The target is a helix-turn-helix domain-containing protein from Bacillales, of the InsJ-like type associated with insertion element IS150. The sequence used may be a single domain of it.

Target sequence: MGRKQTYSVEIKLQAVELYLSGEMGRYRRVAGKFNVDASQIVRWVRAYKQEGIDGLKEKRGLVGRKPKNPSDQEKIKRLEAEVAYLKKLLEAEKER

The site is a largely helical surface with an adjoining loop, where nonpolar and aromatic side chains lie among charged ones. The binder is a 122-residue nanobody.

Starting nanobody: QVQLVESGGGLVQPGGSLRLSCAASGFTSVINYMGWYRQAPGKQRELVARFTLLGTTTYADSVKGRFTISGDNAKNTVYLQMNSLKPEDTAVYYCNARADDDDDPDAYYDYWGQGTQVTVSS

The two are predicted to dock like this:
């Protein structure tokens, strides 16, 4: 029997970071480095753009979900910056 | 319309400092990264520094330790603090941004500002 393949948040984040940096090229080159399909990189990048690091975590449902961080204030600051950035891009989108 | 507007260039003596700014507007897609390239006369355009959506920074070896890229998400602006400037830093500095096409995963857009001149004269 085959087993379900799962990827750690750290691996997904490394792939997203490599893609967003522009240093490795497009989805297929990045997918090759991580030995996954290019569609997987596309999904991880989209999830990160919509939900930040939470988009890369395995979904466990709303019940029982508890964020854990060693420095909540630092993570809150980072997340607030990401939300502000995305809100500005969404406001620009309304002008289409 | 997408616009990248640079400011902060000028003439400075060796050892001096300048701070470049690039304000972005009109984007309809999430920006993958913003950054600075430079081009001196007779040379190819080269990466100076890059700042990604994740907050990761990358620097050319020639500017490491002297230049700092940072972002202000509230203003949709990226900055380049340039310290300990040398004559070889003389160039036109271009703001750059890359965004994916939301409708076509095989397509992306590179955007460039008009450039700002930095001159370091001995």
């Amino acid at each position: 029997m085959g087993r379900k393949q799962t990827y750690s948040v750290e691996i997904k984040l490394q792939a997203v970071e490599l893609y967003l940096s522009g240093e490795m090229g497009r989805y297929r080159r990045v997918a090759g480095k991580f030995n996954v399909d290019a569609s997987q990189i596309v999904r991880w990048v989209r999830a990160y753009k919509q939900e930040g690091i939470d988009g890369l975590k395995e979904k466990r449902g709303l019940v029982g979900r508890k964020p854990k961080n060693p420095s909540d204030q630092e993570k809150i600051k980072r997340l607030e910056a990401e939300v502000a950035y995305l809100k500005k891009l969404l406001e620009a989108e309304k002008e289409r | 319309q997408v616009q990248l507007v640079e400011s902060g260039g000028g003439l400075v003596q060796p050892g001096g400092s300048l701070r470049l700014s690039c304000a972005a507007s009109g984007f309809t897609s999430v920006i993958n990264y913003m950054g600075w390239y430079r081009q001196a006369p007779g040379k190819q355009r080269e990466l100076v520094a890059r700042f990604t959506l994740l907050g990761t920074t990358t620097y050319a070896d020639s500017v490491k330790g002297r230049f700092t890229i940072s972002g202000d998400n509230a203003k949709n602006t990226v900055y380049l603090q340039m310290n300990s400037l040398k004559p070889e830093d003389t160039a036109v500095y271009y703001c750059n941004a890359r965004a994916d096409d939301d409708d076509d995963p095989d397509a992306y857009y590179d955007y460039w500002g008009q450039g700002t001149q930095v001159t370091v004269s001995s």

Both chains are numbered sequentially, without an antibody numbering scheme. At the outset, the nanobody's CDR1 meets target Leu20, Ser21 and Lys49, CDR2 covers the stretch from Leu13 to Glu23 as well as Tyr48, and CDR3 reaches Tyr19, Arg26, Tyr27 and Lys49. All structures and changes in binding described here are computed, not measured. Each mutant is compared with the parent sequence, meaning the best design up to that point.

## Mutant 1: L54K

L54K is predicted to weaken binding. In the parent, Leu54 of CDR2 rests against target Leu13, Val16, Glu17, Leu20 and Tyr48, whereas the lysine mutant cannot be placed reliably. Despite the nearby glutamate, this patch is mostly nonpolar, and burying a charge there is probably costly.

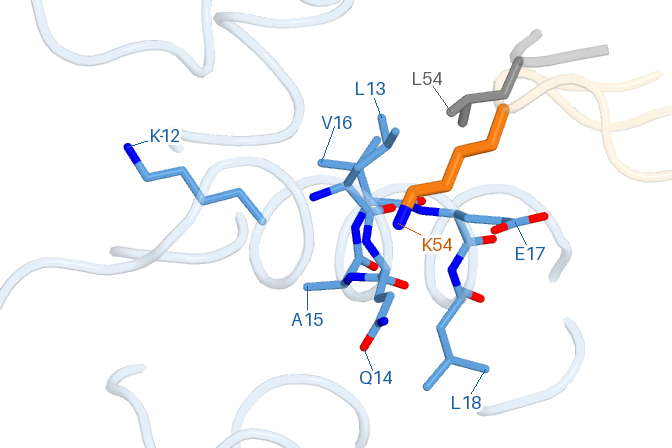
L54K near target Leu13, Val16 and Glu17, with the old side chain gray, the new one orange and target residues blue. The close-ups each come from a single predicted structure, whose polar contacts are dashed; only those that persist from model to model count as bonds in the text.

## Mutant 2: L54Y

Tyrosine at the same position, L54Y, also comes out behind in the prediction. Leucine's packing gives way to an uncertain binding mode. Tyrosine offers plenty of nonpolar surface, so the likely difficulty is fitting its large, rigid ring and polar hydroxyl into this patch.

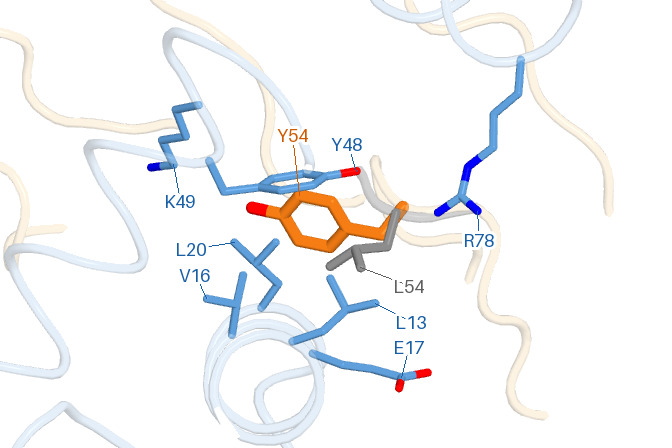
L54Y with target Leu13, Val16, Glu17, Leu20 and Tyr48.

## Mutant 3: I31D

The CDR1 substitution I31D weakens predicted binding. Ile31 has no persistent contact with the target, yet the mutant lacks a dependable docked structure. The contacts do not explain this, although isoleucine may help to shape its own loop.

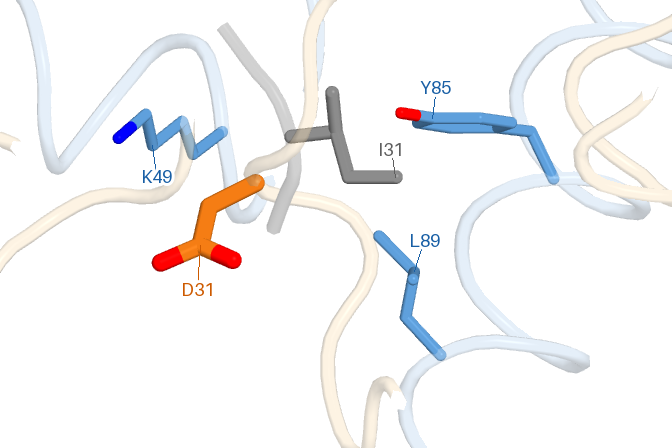
Position 31 of the I31D mutant, shown with target Lys49, Tyr85 and Leu89.

## Mutant 4: D100V

With D100V, the nanobody falls behind its parent in the prediction. Asp100 of CDR3 packs against and hydrogen-bonds to target Tyr19, and forms salt bridges with Arg26 and Lys49. Valine can supply neither the hydrogen bond nor the charge, which may be why no clear arrangement of the complex emerges.

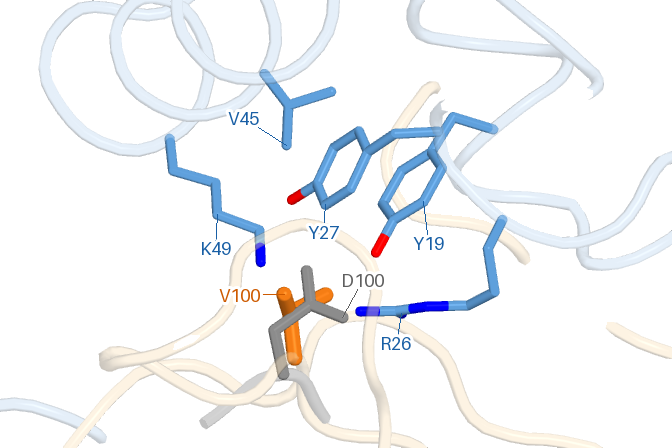
D100V among target Tyr19, Arg26, Tyr27 and Lys49.

## Mutant 5: P105V

P105V is predicted to strengthen binding. Like the proline it replaces in CDR3, Val105 lies against target Tyr27 and makes a backbone hydrogen bond to Arg26, so its contacts alone do not account for the gain. The nanobody does shift, and removing proline's ring may free the loop to settle more favorably. This mutant becomes the parent sequence.

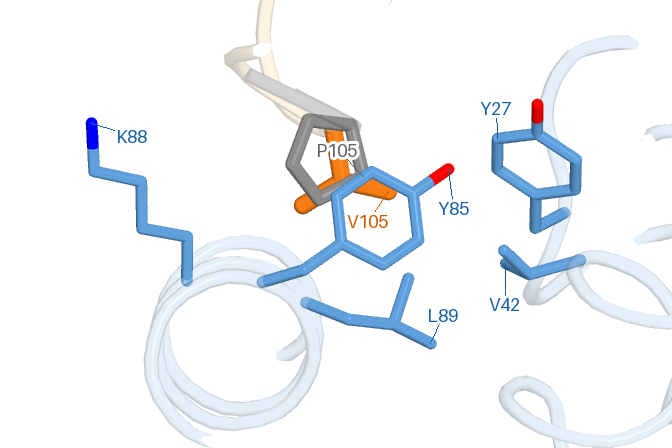
P105V beside target Tyr27 and Val42.

## Mutant 6: D100A

D100A comes out far behind in the prediction. In the new parent, Asp100 keeps its earlier contacts and also hydrogen-bonds to target Tyr27, but with alanine the docking is unresolved. Alanine is too small to crowd the site, which points to the missing carboxylate as the problem.

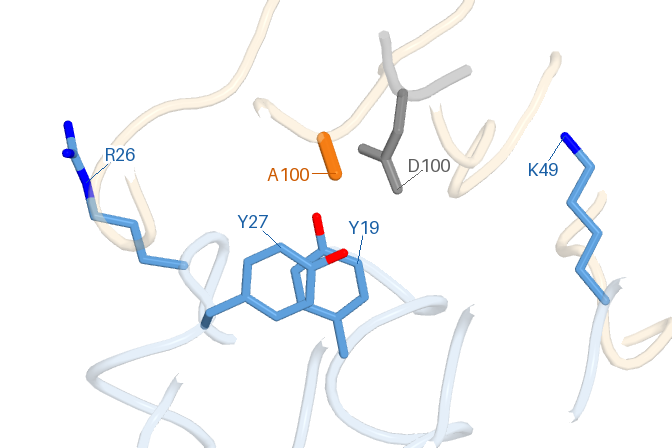
D100A with target Tyr19, Arg26, Tyr27 and Lys49.

## Mutant 7: D106S

Predicted binding weakens sharply with D106S. Asp106 of CDR3 only grazes target Arg26, yet the serine mutant has no well-defined position on the target. So slight a contact hardly explains the loss, though the negative charge may matter near this arginine-bearing loop.

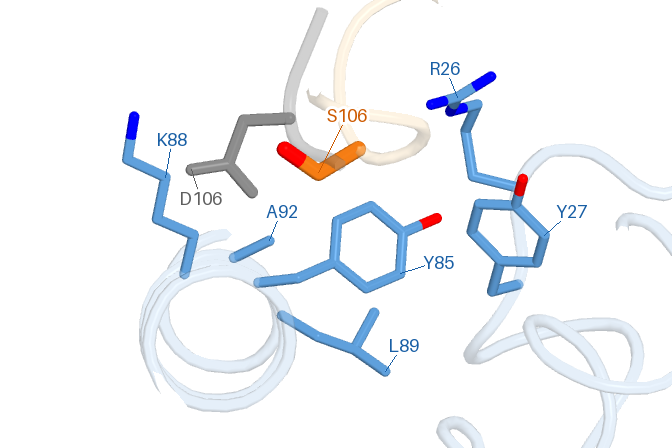
D106S near target Arg26 and Tyr27.

## Mutant 8: D100Y

D100Y is predicted to weaken binding greatly. The mutant yields no trustworthy complex to replace the one held by aspartate's hydrogen bonds and salt bridges. Tyrosine can form hydrogen bonds, but it is bulky and uncharged, and so seems a poor partner for target Arg26 and Lys49.

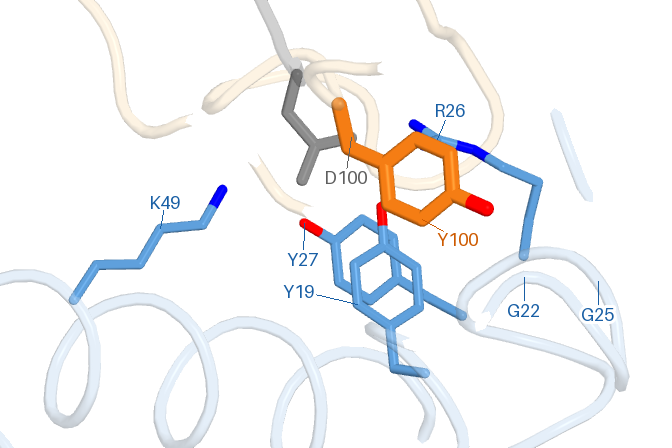
D100Y in the region of target Tyr19, Arg26, Tyr27 and Lys49.

## Mutant 9: L53E

The prediction puts L53E far behind the parent. Leu53 of CDR2 nestles against target Leu20 and Tyr48, and with glutamate the binding mode becomes uncertain. A carboxylate here would probably give up its surrounding water for a surface better matched by a compact hydrocarbon.

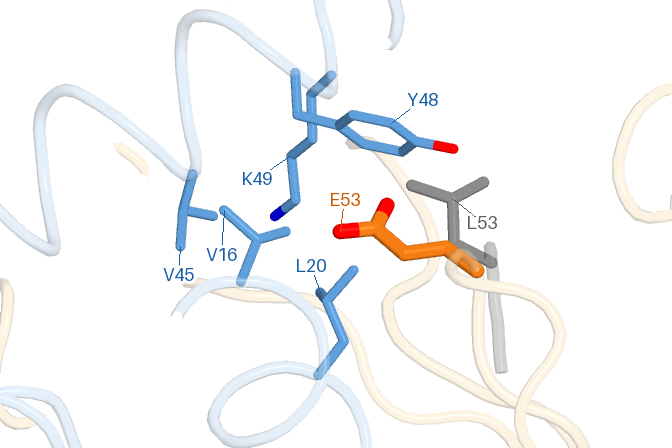
L53E next to target Leu20, Tyr48 and Lys49.

## Mutant 10: T56I

T56I comes out far ahead in the prediction. Thr56 of CDR2 hydrogen-bonds to target Glu17, whereas isoleucine packs against Glu17 and reaches Lys87 and Leu90. As the nanobody repositions, its Thr52 takes over the hydrogen bond to Glu17 and packs against that residue, while its Leu54 loses touch with Val16 and Leu20.

The gain plausibly comes from covering more nonpolar surface, including the hydrocarbon parts of charged side chains, while Glu17 still has a polar partner. T56I joins P105V in the parent sequence.

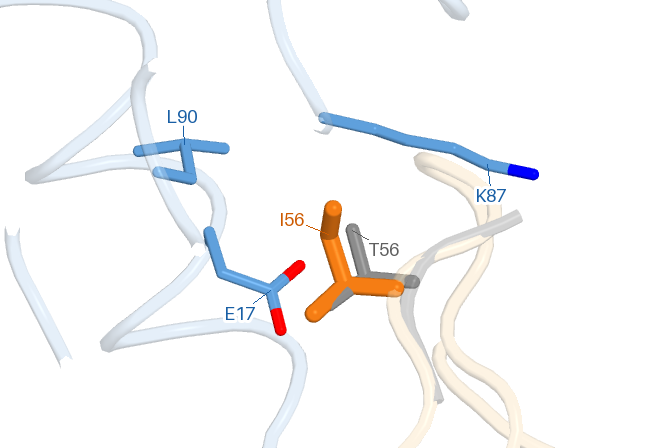
T56I with target Glu17, Lys87 and Leu90.

## Mutant 11: L54V

L54V strengthens predicted binding. Valine touches the same target residues as leucine now does, Leu13, Glu17 and Tyr48, so no new partner explains the improvement. Taken with the lysine and tyrosine mutants, the result suggests a confined space that favors a small nonpolar side chain. L54V is carried forward.

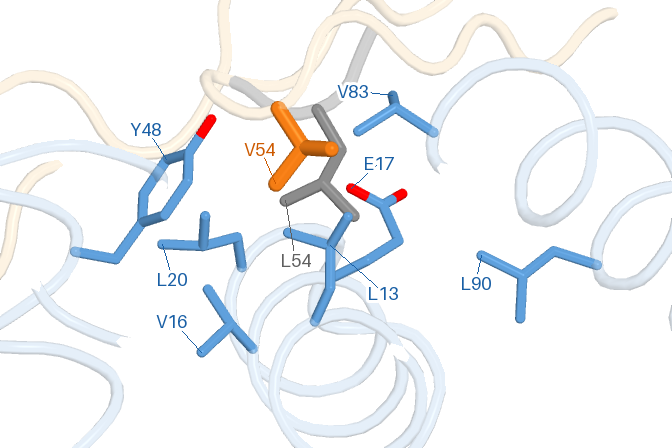
L54V against target Leu13, Glu17 and Tyr48.

## Mutant 12: R50Y

A large loss of binding is predicted for R50Y. Arg50 of CDR2 lies against target Ser21, hydrogen-bonds to its backbone and forms a salt bridge with Glu23. The tyrosine mutant cannot be docked with confidence, probably because a neutral ring cannot reproduce arginine's combination of reach, charge and hydrogen-bond donors.

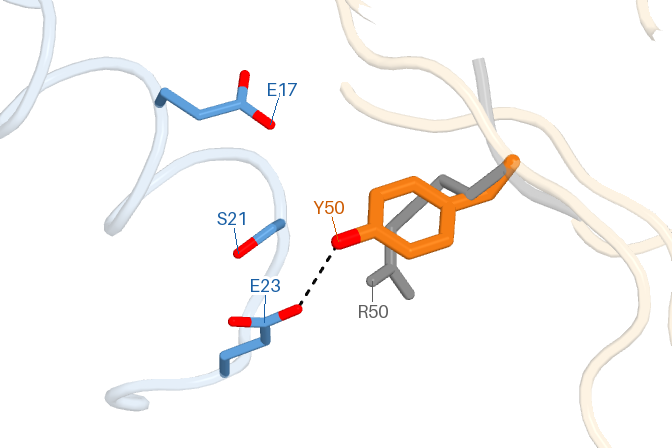
R50Y with target Glu17, Ser21 and Glu23.

## Mutant 13: V105M/A107V/Y108F

The CDR3 triple mutant V105M/A107V/Y108F comes out ahead in the prediction. The parent's Val105 packs against target Tyr27 and Val42. Methionine keeps both and adds Tyr19 and Val45, while the backbone hydrogen bond at this position moves from Arg26 to Tyr19. Ala107 and Tyr108 only brush target Arg26; of their replacements, Val107 has no lasting contact and Phe108 leans on Tyr19.

The nanobody shifts as well. Its Asp102 gains a backbone hydrogen bond to target Arg46, and its Asp106 packs against Arg26 and hydrogen-bonds to the backbone of Tyr27. Its Asp100 no longer packs against Tyr19. Fuller coverage of the nonpolar surface around Tyr19 is a reasonable explanation, but no single substitution can be credited. All three enter the parent sequence.

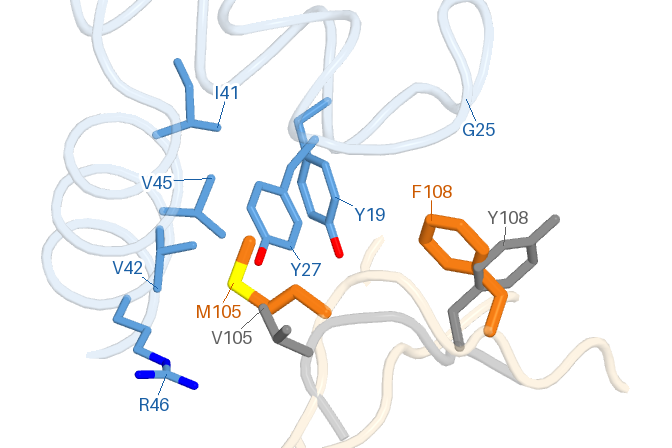
V105M and Y108F with target Tyr19, Tyr27, Val42 and Val45.

## Mutant 14: V30M/T58K/F108D

Together, V30M/T58K/F108D are predicted to weaken binding. Met30 touches target Lys49 just as valine does. Lys58 turns threonine's marginal contact with Glu23 into a salt bridge, and Asp108 trades phenylalanine's packing against Tyr19 for packing and a salt bridge with Arg26.

In the shifted complex, the nanobody's Asp100 regains its packing against Tyr19 and its salt bridge with Arg26. However, Met105 leaves Tyr19, its backbone bond returning to Arg26, and Asp102 loses its bond to Arg46. Exposed salt bridges often yield little because they compete with water, and here they may not repay the lost packing. The effects of the three substitutions cannot be separated, and none is kept.

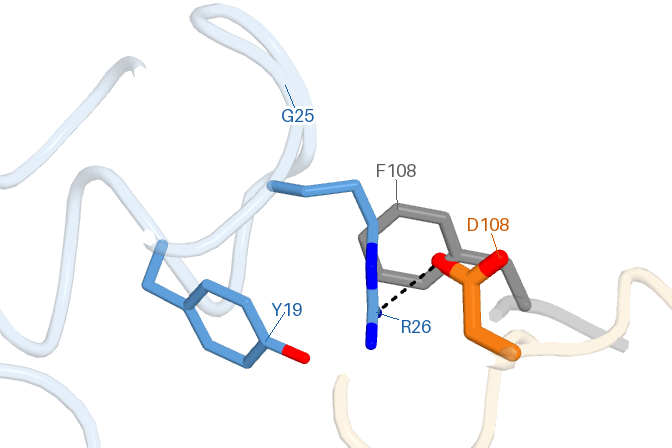
F108D with target Tyr19, Gly25 and Arg26.

## Mutant 15: D100L

D100L falls far behind in the prediction. The parent's Asp100 hydrogen-bonds to target Tyr19 and pairs with Lys49, whereas the leucine mutant has no reliable placement. Leucine resembles aspartate in its branching but is nonpolar. As with valine, alanine and tyrosine, the absent carboxylate is the likely cause.

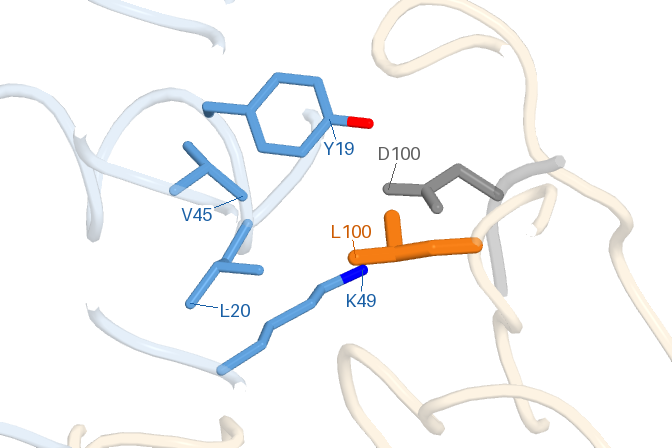
D100L near target Tyr19 and Lys49.

## Mutant 16: L53Y

L53Y is predicted to weaken binding substantially. Tyrosine keeps leucine's contacts with target Leu20 and Tyr48 and also reaches Leu79. The nanobody moves, however: although its Asp100 again packs against Tyr19, its Arg50 loses the salt bridge with Glu23 and its Asp106 loses the hydrogen bond to the Tyr27 backbone. The larger ring appears to fit only at the expense of interactions elsewhere.

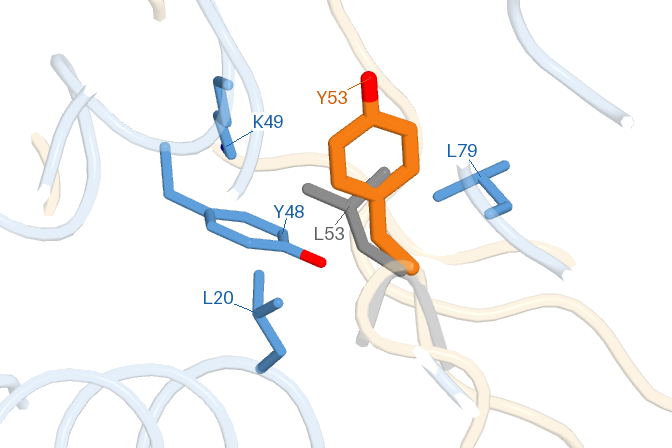
L53Y with target Leu20, Tyr48 and Leu79.

## The resulting design and its target

The best design is mutant 13, which differs from the starting nanobody by L54V/T56I/P105M/A107V/Y108F. It comes out far ahead of the start in the prediction, and its interface is modelled with confidence.

Final nanobody: QVQLVESGGGLVQPGGSLRLSCAASGFTSVINYMGWYRQAPGKQRELVARFTLVGITTYADSVKGRFTISGDNAKNTVYLQMNSLKPEDTAVYYCNARADDDDDMDVFYDYWGQGTQVTVSS

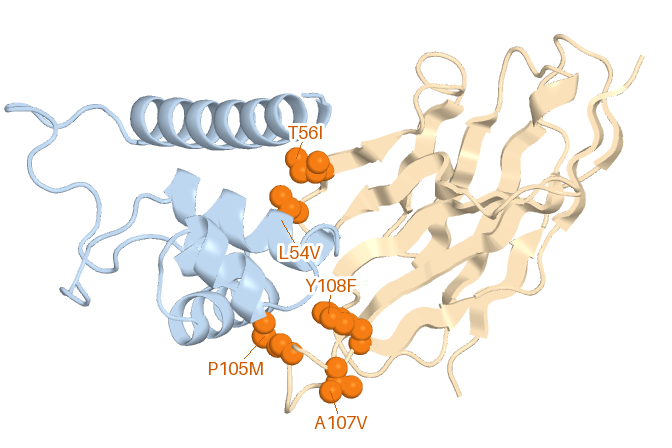
The whole final complex, with the target pale blue, the nanobody pale orange and the side chains that differ from the start as orange spheres.

Against this target, the predictions favor closely fitted nonpolar side chains flanked by a few specific charges. In CDR2, these are leucine at 53 against target Leu20 and Tyr48, a small valine at 54 against Leu13, Glu17 and Tyr48, and isoleucine at 56 reaching Leu90, with the nanobody's Thr52 hydrogen-bonding to Glu17. In CDR3, they favor methionine at 105 across target Tyr19, Tyr27, Val42 and Val45 and phenylalanine at 108 on Tyr19, though these two were only introduced together with Val107.

The nanobody charges to preserve are Arg50, opposite target Glu23; Asp100, opposite Tyr19 and Lys49; and Asp106, which in the final model lies against Arg26 and Tyr27 and forms a salt bridge with Arg28. The predictions argue against charged or bulky aromatic residues at 53 and 54, against neutral replacements at 50, 100 and 106, and against aspartate in place of Ile31. They also give no support to adding salt bridges at the cost of the packing around target Tyr19.